# Nanobody design against Moraxella lincolnii LolB

The target was the outer-membrane lipoprotein LolB from Moraxella lincolnii, and the binder was a 118-residue nanobody.

Target sequence: MALSAVLSASWLVGCQSTPNTTASNMPAQTVSDIKASEIKASEITASDMTPLTPIKPDKFALLGKIGMVNTSNNQAGSAFYAWGQEQDRFTIELQGALGLGLTTITYNGSTAMLKNARIGTMTAPTPEALLLQATNWQAPISHLPYWLSGSPAPSDTTQHQDEHGRLTQAVNGEWTAHFTYPNDVKHHHDTRLDGYPYALPNQITATHANGSKLTMSIRHQ

Starting nanobody: QVQLVESGGGLVQPGGSLRLSCVASGFTFRIYIMNWFRQAPGKEREFVAGVSFLFPSTYYADSVKGRFTVSRDDAKNTVYLQMNSLKPEDTGVYYCKREDVPSGDDLWGQGTQVTVSS

A model of the two together, with the target as the first chain:
């Protein structure tokens, strides 16, 4: 009860956005998926439609703002977040705009824990189960380390890429993730992720078929 | 080898000050919340102070608020506890702990003794 109120109050942003995010039903058969630096690959006869492999960085740290609309319980909210990841372990810190205190979510690969000064400590086997128990909302938390890093997640069923080979859309179940990248790609390579093969988005938006939405701005640290 | 090593404890008069340090190695320090605990003889370990990552927020037990300051230096993989206006009831072994889900594999330092007595 108190946990739900804390998390729900933090998700107040942009809840009446009705984007006609029409994924055009056009066949994804396009030679324009070529990277911009290779625009003049004339006579392209092979598609660069090789699906990206799910790869998340060994470690990363992110700051940003997260916004959420949950149409199943008519809740919306936003928070500032910090995400620290090392392998399968992560800690997320959430701080709401109304000074509701710090909420932390920690996952060690086998157990998720939520801590908040008002509601105490809550645990669950997975981050998704923890979120469901705490807020009665299902969200694709385990996919976020991949999506936040510009990678498809395991079991994503559909991918789209832009002309630079960057992931622009991924589908997992009833969730569709859209990825936005900085306009100046060559000036935004984050050296803290040296050796990581994928371009880093500065925003993702995940939309559920029922209209629920999760938006995260991303600033790698 | 993953470890935490505390230092800076000692004997001090009531009203005095000490600064504890905890140096971390073997893991990516800058993405973890770090905590200080203490244990008086015959008592359970109790929370003293903690510091978040990225959003530098600090947390204190009521008994130390206004007297203790926790901080971190990510470049040195070190968390600090500045203890001012020390009282005899602050006596105990002070432990550094990396925040984690309780699992039996919690990462603690070896502890450093703080004794406040006249």
């Amino acid at each position: 009860m108190a946990l739900s109120a804390v998390l729900s109050a933090s998700w107040l942003v942009g809840c009446q956005s009705t984007p006609n995010t029409t994924a055009s039903n056009m066949p994804a058969q396009t030679v324009s998926d070529i990277k911009a630096s290779e625009i003049k690959a004339s006579e392209i006869t092979a598609s660069d439609m090789t699906p990206l492999t799910p790869i998340k960085p060994d470690k990363f740290a992110l700051l940003g703002k997260i916004g959420m609309v949950n149409t199943s319980n008519n809740q919306a909210g936003s928070a500032f977040y910090a995400w620290g990841q090392e392998q399968d372990r992560f800690t997320i810190e959430l701080q709401g705009a109304l000074g509701l205190g710090l909420t932390t979510i920690t996952y060690n690969g086998s157990t998720a824990m939520l801590k908040n000064a008002r509601i105490g400590t809550m645990t669950a086997p997975t981050p998704e189960a923890l979120l469901l128990q705490a807020t009665n909302w299902q969200a694709p938390i385990s996919h976020l380390p991949y999506w936040l890093s510009g990678s498809p997640a395991p079991s994503d069923t559909t991918q789209h890429q832009d002309e630079h080979g960057r992931l622009t859309q991924a589908v997992n179940g009833e969730w569709t993730a859209h990825f936005t990248y900085p306009n100046d790609v060559k000036h935004h390579h984050d050296t803290r992720l040296d050796g990581y093969p994928y371009a880093l988005p500065n925003q993702i938006t995940a939309t559920h078929a029922n209209g629920s939405k999760l938006t995260m701005s991303i600033r790698h640290q | 080898q993953v470890q935490l090593v505390e230092s800076g404890g000692g004997l001090v008069q009531p009203g005095g000050s000490l600064r504890l340090s905890c140096v971390a190695s073997g893991f990516t320090f800058r993405i973890y919340i770090m905590n200080w605990f203490r244990q008086a003889p015959g008592k359970e370990r109790e929370f003293v102070a903690g510091v978040s990552f990225l959003f530098p927020s600090t947390y204190y037990a009521d008994s130390v608020k206004g007297r203790f300051t926790v901080s971190r230096d990510d470049a040195k993989n070190t968390v600090y506890l500045q203890m001012n206006s020390l009282k005899p009831e602050d006596t105990g072994v002070y432990y550094c702990k990396r925040e984690d889900v309780p699992s039996g594999d919690d990462l603690w330092g070896q502890g450093t003794q703080v004794t406040v007595s006249s």

The site lay mostly on the target's β-strands. In the starting design, the binder's CDR1 sat near target Glu86, CDR2 near Ala82 and Glu93, and CDR3 near Arg89 and Met113. Numbering runs sequentially along each chain, without an antibody scheme.

All structures and effects on binding came from computer modelling, and none was measured. Each design added one binder edit to the reference, meaning the best design up to that point, and was compared with it.

## CDR3 and the flank of CDR2

In silico, the P102I variant's affinity fell far below that of the starting reference. Pro102 in CDR3 had rested against target Met113, and with isoleucine the binder could not be placed reliably. Proline restricts the backbone, so the edit may have loosened the loop.

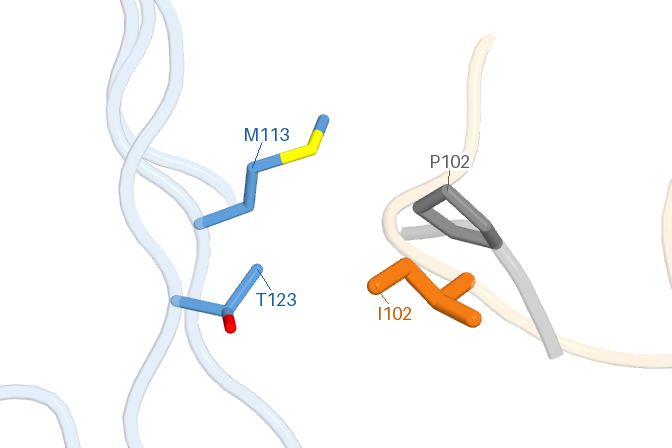
P102I near target Met113 and Thr123, with the old side chain in gray, the new one in orange and target residues in blue. Each close-up shows one of several predicted models, with close polar atoms joined by dashes; a bond that most other predictions lack is treated as absent in the text.

The predicted binding verdict for S57N was an improvement. Ser57 in CDR2 had only grazed target Gln95, whereas the longer asparagine hydrogen-bonded to it, as amides readily do with each other. Binder Tyr59 also gained a hydrogen bond to target Glu93. This design became the reference.

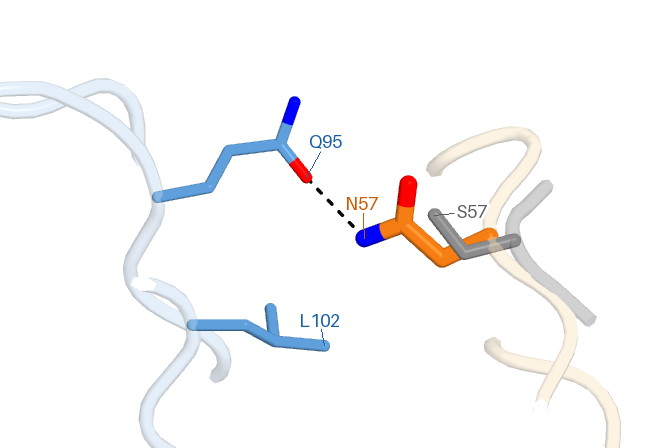
S57N beside target Gln95 and Leu102.

Were the binder to take on E99P, the expected result would be a large loss of binding. Glu99 in CDR3 had formed a salt bridge with target Lys115, and the proline variant had no dependable bound structure. Either the missing charge or a constrained backbone could have been responsible.

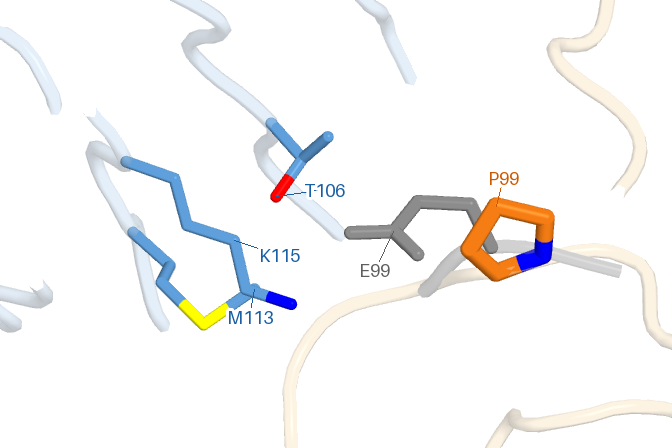
E99P near target Thr106, Met113 and Lys115.

## CDR1 and the middle of CDR2

Modelling suggested that, upon T28R, the binder lost much of its affinity. Thr28 in CDR1 had touched target Lys59 and hydrogen-bonded to Glu86. With arginine the binding position was uncertain, possibly because a long, positive side chain was unwelcome beside the lysine.

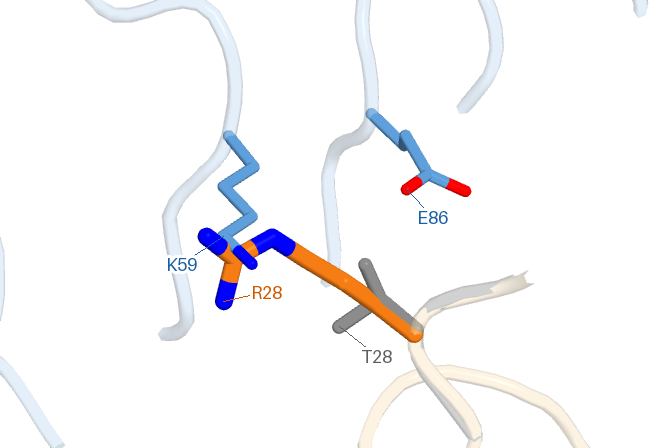
T28R near target Lys59 and Glu86, with the variant laid onto the earlier design's pose.

Predicted affinity after T28Y was improved. Tyrosine gave up threonine's side-chain hydrogen bond to target Glu86 but bonded to that residue through its backbone, and it lay against Lys59, Phe60 and Glu86. The broad ring probably covered this patch better than threonine could. The reference now carried S57N+T28Y.

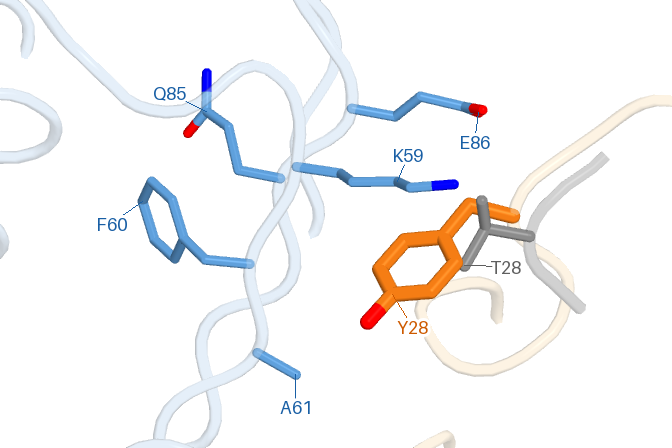
T28Y among target Lys59, Phe60, Ala61, Gln85 and Glu86.

Bearing F53N, the binder was predicted to bind less strongly. Phe53 in CDR2 had spread over target Ala82, Trp83, Gly84, Thr91 and Glu93, while asparagine only brushed Gly84, Thr91 and Glu93. Binder Leu54 also lost touch with target Gln221. A small polar group seemed a poor replacement for the ring.

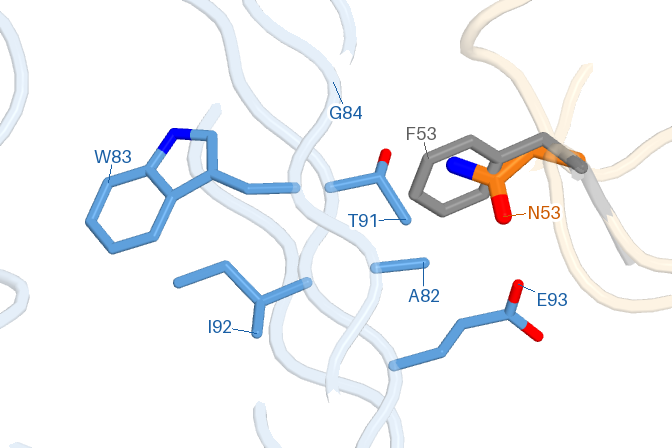
F53N over target Ala82, Trp83, Gly84, Thr91 and Glu93.

The computed affinity of the L54G variant rose above the reference's. Leu54 had contacted target Ala61, Leu63, Ala82 and Gln221. Glycine gave up that packing, but the backbones of binder Phe53, Gly54 and Phe55 now all hydrogen-bonded to target Glu93, while the bond from binder Ser52 was lost. Phe55 also exchanged target Leu63 for Leu102. Glycine's flexibility probably let the loop settle around the carboxylate, and the reference became S57N+T28Y+L54G.

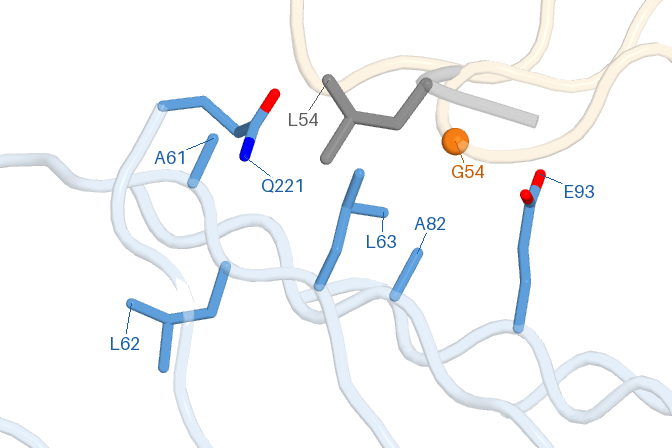
L54G near target Ala61, Leu63, Ala82, Glu93 and Gln221.

## CDR3 and position 31 of CDR1

For P102Y, the modelled verdict was much worse binding. Tyrosine traded proline's contact with target Met113 for packing and a hydrogen bond at Thr111. Binder Phe55 lost target Leu102, and binder Arg98 was no longer near the like-charged target Arg89. The apparent gains evidently did not make up for losing proline's shape or fit.

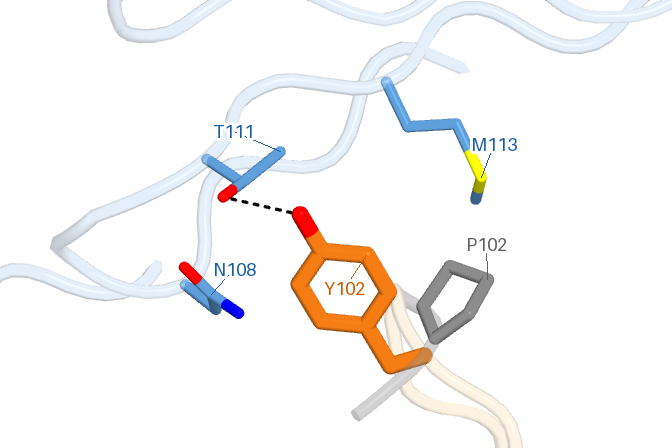
P102Y near target Asn108, Thr111 and Met113.

With I31L, the expected result was a severe loss of binding. Ile31 in CDR1 had nestled against target Gly84, Gln85 and Glu86, and no trustworthy complex emerged with leucine. The two side chains are isomers, so the position of the branch may have mattered more than hydrophobicity.

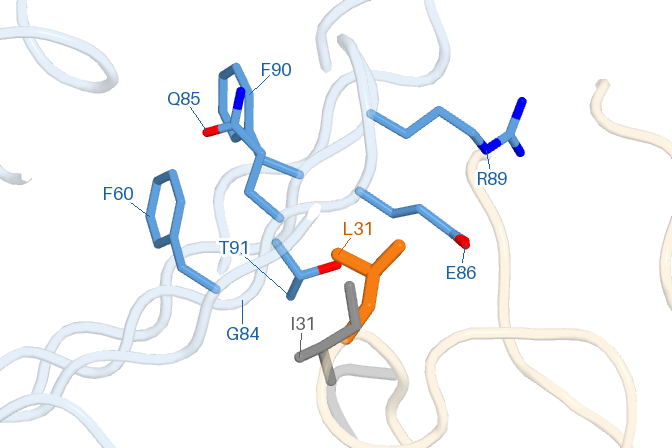
I31L near target Gly84, Gln85, Glu86 and Arg89.

Modelling indicated that V101M cost the binder much of its affinity. Val101 in CDR3 had fitted among target Thr106, Asn108, Thr111 and Met113, but methionine kept only Thr106. Binder Pro102 picked up target Thr111, and binder Arg30 lost target Gln221. The long, flexible side chain seemed ill-suited to a spot that compact valine had filled.

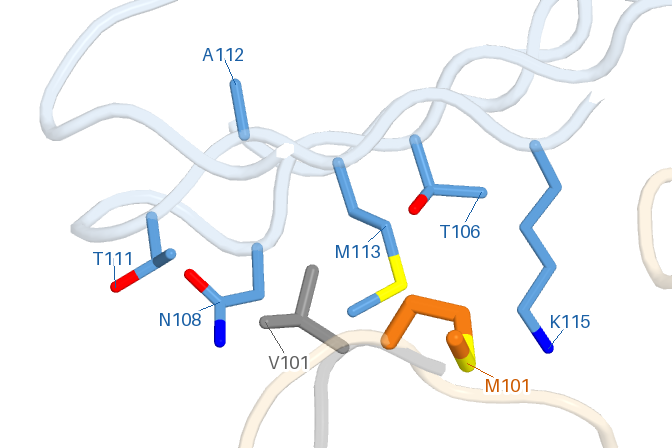
V101M among target Thr106, Asn108, Thr111 and Met113.

After D100Y, predicted affinity was greatly reduced. Asp100 in CDR3 had formed a salt bridge with target Arg89. Tyrosine instead lay against Arg89, Tyr107 and Asn108 and hydrogen-bonded to the backbones of Phe90 and Tyr107, while binder Val101 lost Asn108. The charge pair appeared to be worth more than this wider set of neutral contacts.

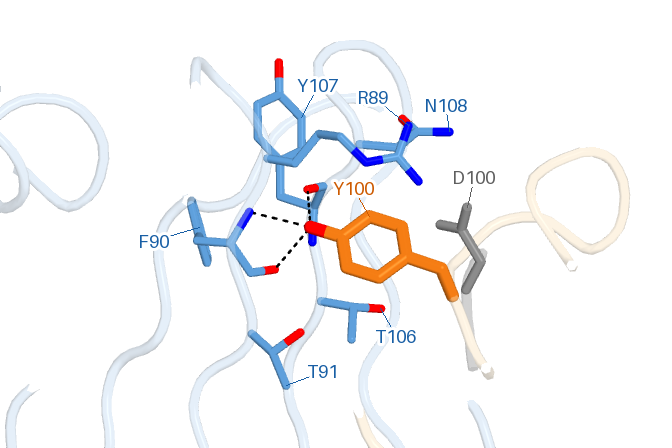
D100Y near target Arg89, Phe90, Tyr107 and Asn108.

## CDR1 at Lys59 and Phe60

Carrying Y28F, the binder was predicted to bind with about the same strength. Phenylalanine kept tyrosine's contacts with target Lys59, Phe60 and Glu86, including the backbone hydrogen bond, which suggested that the hydroxyl added little. The reference kept Tyr28.

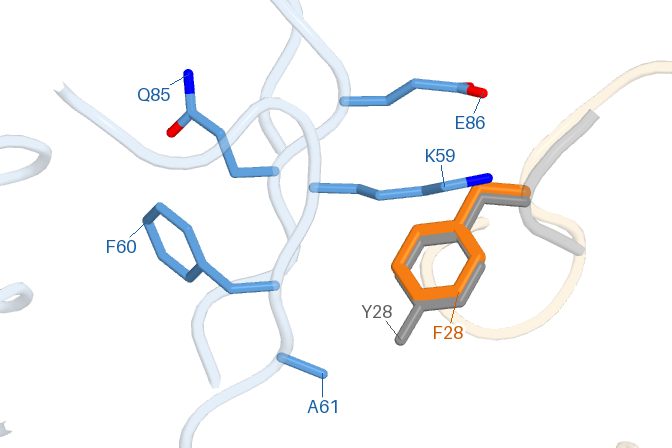
Y28F beside target Lys59, Phe60 and Glu86.

In silico, affinity declined sharply with Y28H. Histidine retained target Lys59 and the backbone bond to Glu86, but no longer lay against Phe60 or Glu86. Its smaller, more polar ring apparently could not cover the patch as tyrosine and phenylalanine had.

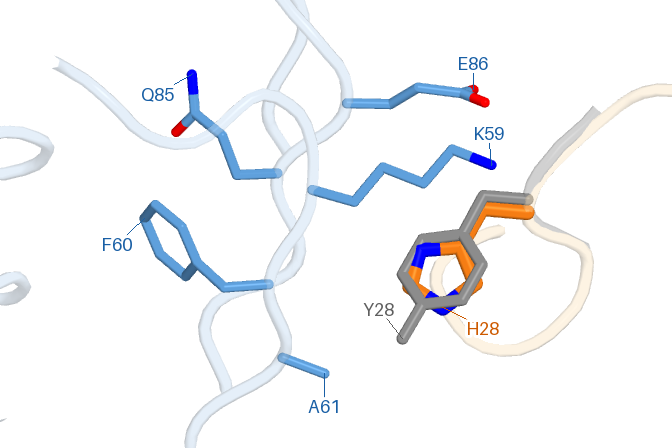
Y28H beside target Lys59, Phe60 and Glu86.

## CDR2 over Ala82 to Gly84

The computed verdict on F53R was far weaker binding. In the reference, Phe53 covered target Ala82, Trp83, Gly84, Thr91 and Glu93 and bonded to Glu93 through its backbone. Arginine left the complex poorly defined despite that nearby acid, suggesting that an opposite charge could not stand in for the ring.

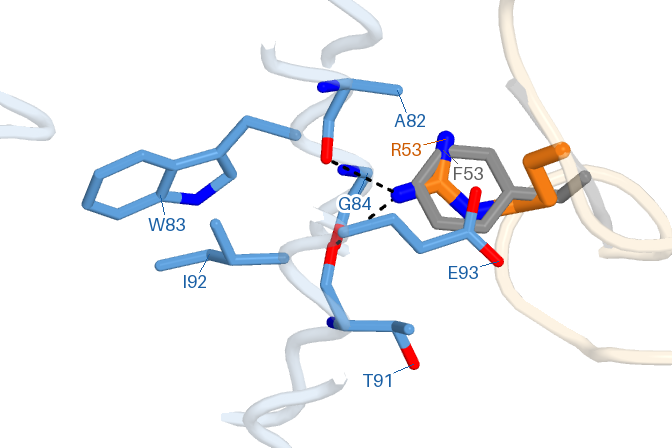
F53R over target Ala82, Trp83, Gly84, Thr91 and Glu93.

Were the binder given F53T, a loss of binding would be expected. Threonine kept the backbone bond to target Glu93 and added a side-chain bond, but touched none of phenylalanine's other partners. CDR1 contacts changed too: binder Tyr28 traded target Phe60 for Gln85, and binder Ile31 and Tyr32 gained hydrogen bonds to target Thr91 and Arg89, respectively. The added bonds apparently did not offset the lost packing.

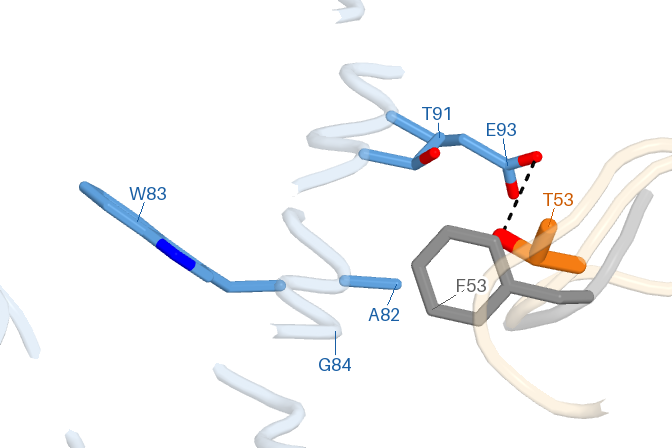
F53T over target Ala82, Trp83, Gly84, Thr91 and Glu93.

Modelling suggested that, upon F53L, the binder lost a great deal of affinity. Leucine held target Thr91 and Glu93 but missed Ala82, Trp83 and Gly84. Despite some new contacts from binder Ile31 and Ser52, binder Tyr28 and Tyr32 lost their hydrogen bonds to target Glu86, and Phe55 lost its bond to Glu93. Hydrophobicity alone seemed insufficient, although the contacts did not clearly explain why leucine fared worse than threonine.

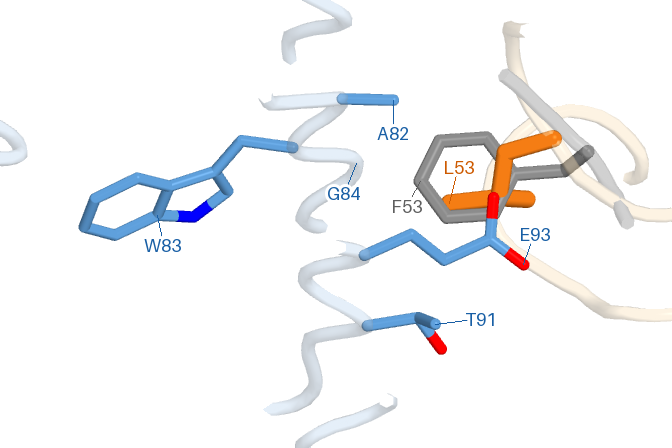
F53L over target Ala82, Trp83, Gly84, Thr91 and Glu93.

## CDR3 at Asn108 and Met113

Predicted affinity after P102L was much reduced. Unlike proline against target Met113, leucine found no lasting partner. Binder Val101 gained target Tyr107, and binder Arg30 lost target Gln221. As with isoleucine and tyrosine, a larger side chain did not replace proline, which was consistent with a role in shaping the loop.

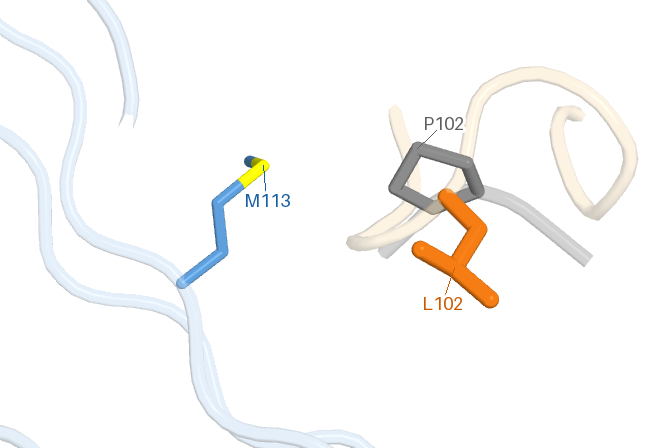
P102L beside target Met113.

Bearing V101N, the binder was expected to bind far less strongly. Asparagine touched and hydrogen-bonded to target Asn108 but gave up valine's contacts with Thr106, Thr111 and Met113, and binder Phe55 lost target Leu102. Together with the methionine result, this pointed to a need for a side chain both compact and nonpolar.

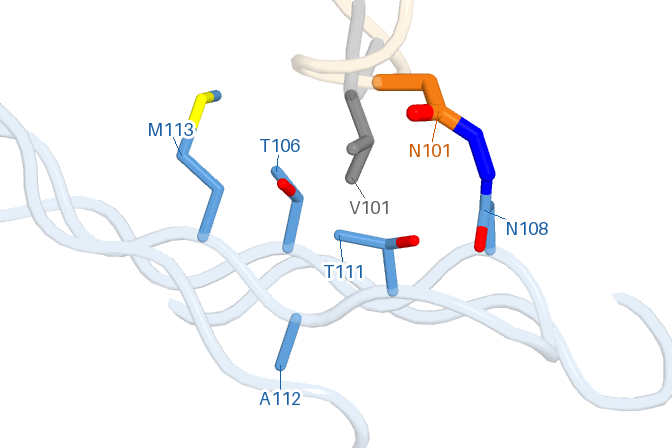
V101N among target Thr106, Asn108, Thr111 and Met113.

## The interface as a whole

The best design was T28Y+L54G+S57N, predicted to bind far better than the starting nanobody through a confidently modelled interface. The hydrogen bonds that had appeared with S57N were not evident in this model, so the lasting role of Asn57 was unclear.

Final nanobody: QVQLVESGGGLVQPGGSLRLSCVASGFYFRIYIMNWFRQAPGKEREFVAGVSFGFPNTYYADSVKGRFTVSRDDAKNTVYLQMNSLKPEDTGVYYCKREDVPSGDDLWGQGTQVTVSS

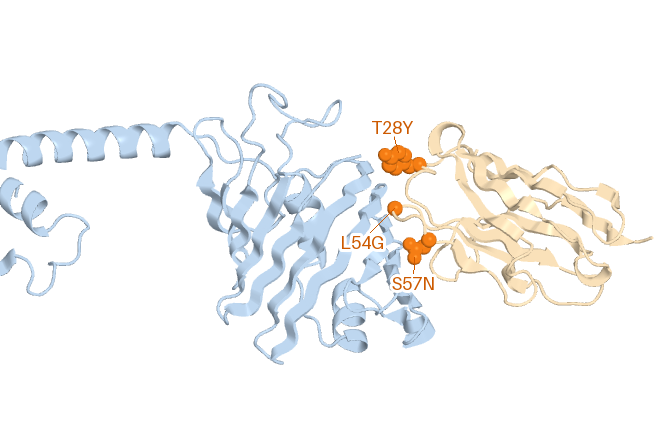
The whole final complex, with the target in pale blue, the binder in pale orange and the side chains that differ from the start as orange spheres.

In CDR1, the predictions favored tyrosine or phenylalanine at position 28, lying against target Lys59, Phe60 and Glu86, and isoleucine at 31. In CDR2, they favored phenylalanine at 53 over target Ala82 to Gly84, glycine at 54 so that the loop's backbone could engage target Glu93, and asparagine over serine at 57. Binder Tyr32 and Phe55 also contributed contacts but were never varied. In CDR3, they favored acidic side chains at 99 and 100, facing target Lys115 and Arg89, followed by compact Val101 and Pro102 against target Met113.

The predictions argued against arginine or histidine at 28, leucine at 31, and every tested replacement of Phe53 or of residues 99 to 102. New hydrogen bonds were generally a poor trade when they cost a salt bridge or a well-fitted nonpolar side chain. The exception was position 54, where giving up leucine was favored as the loop's backbone gained bonds to target Glu93.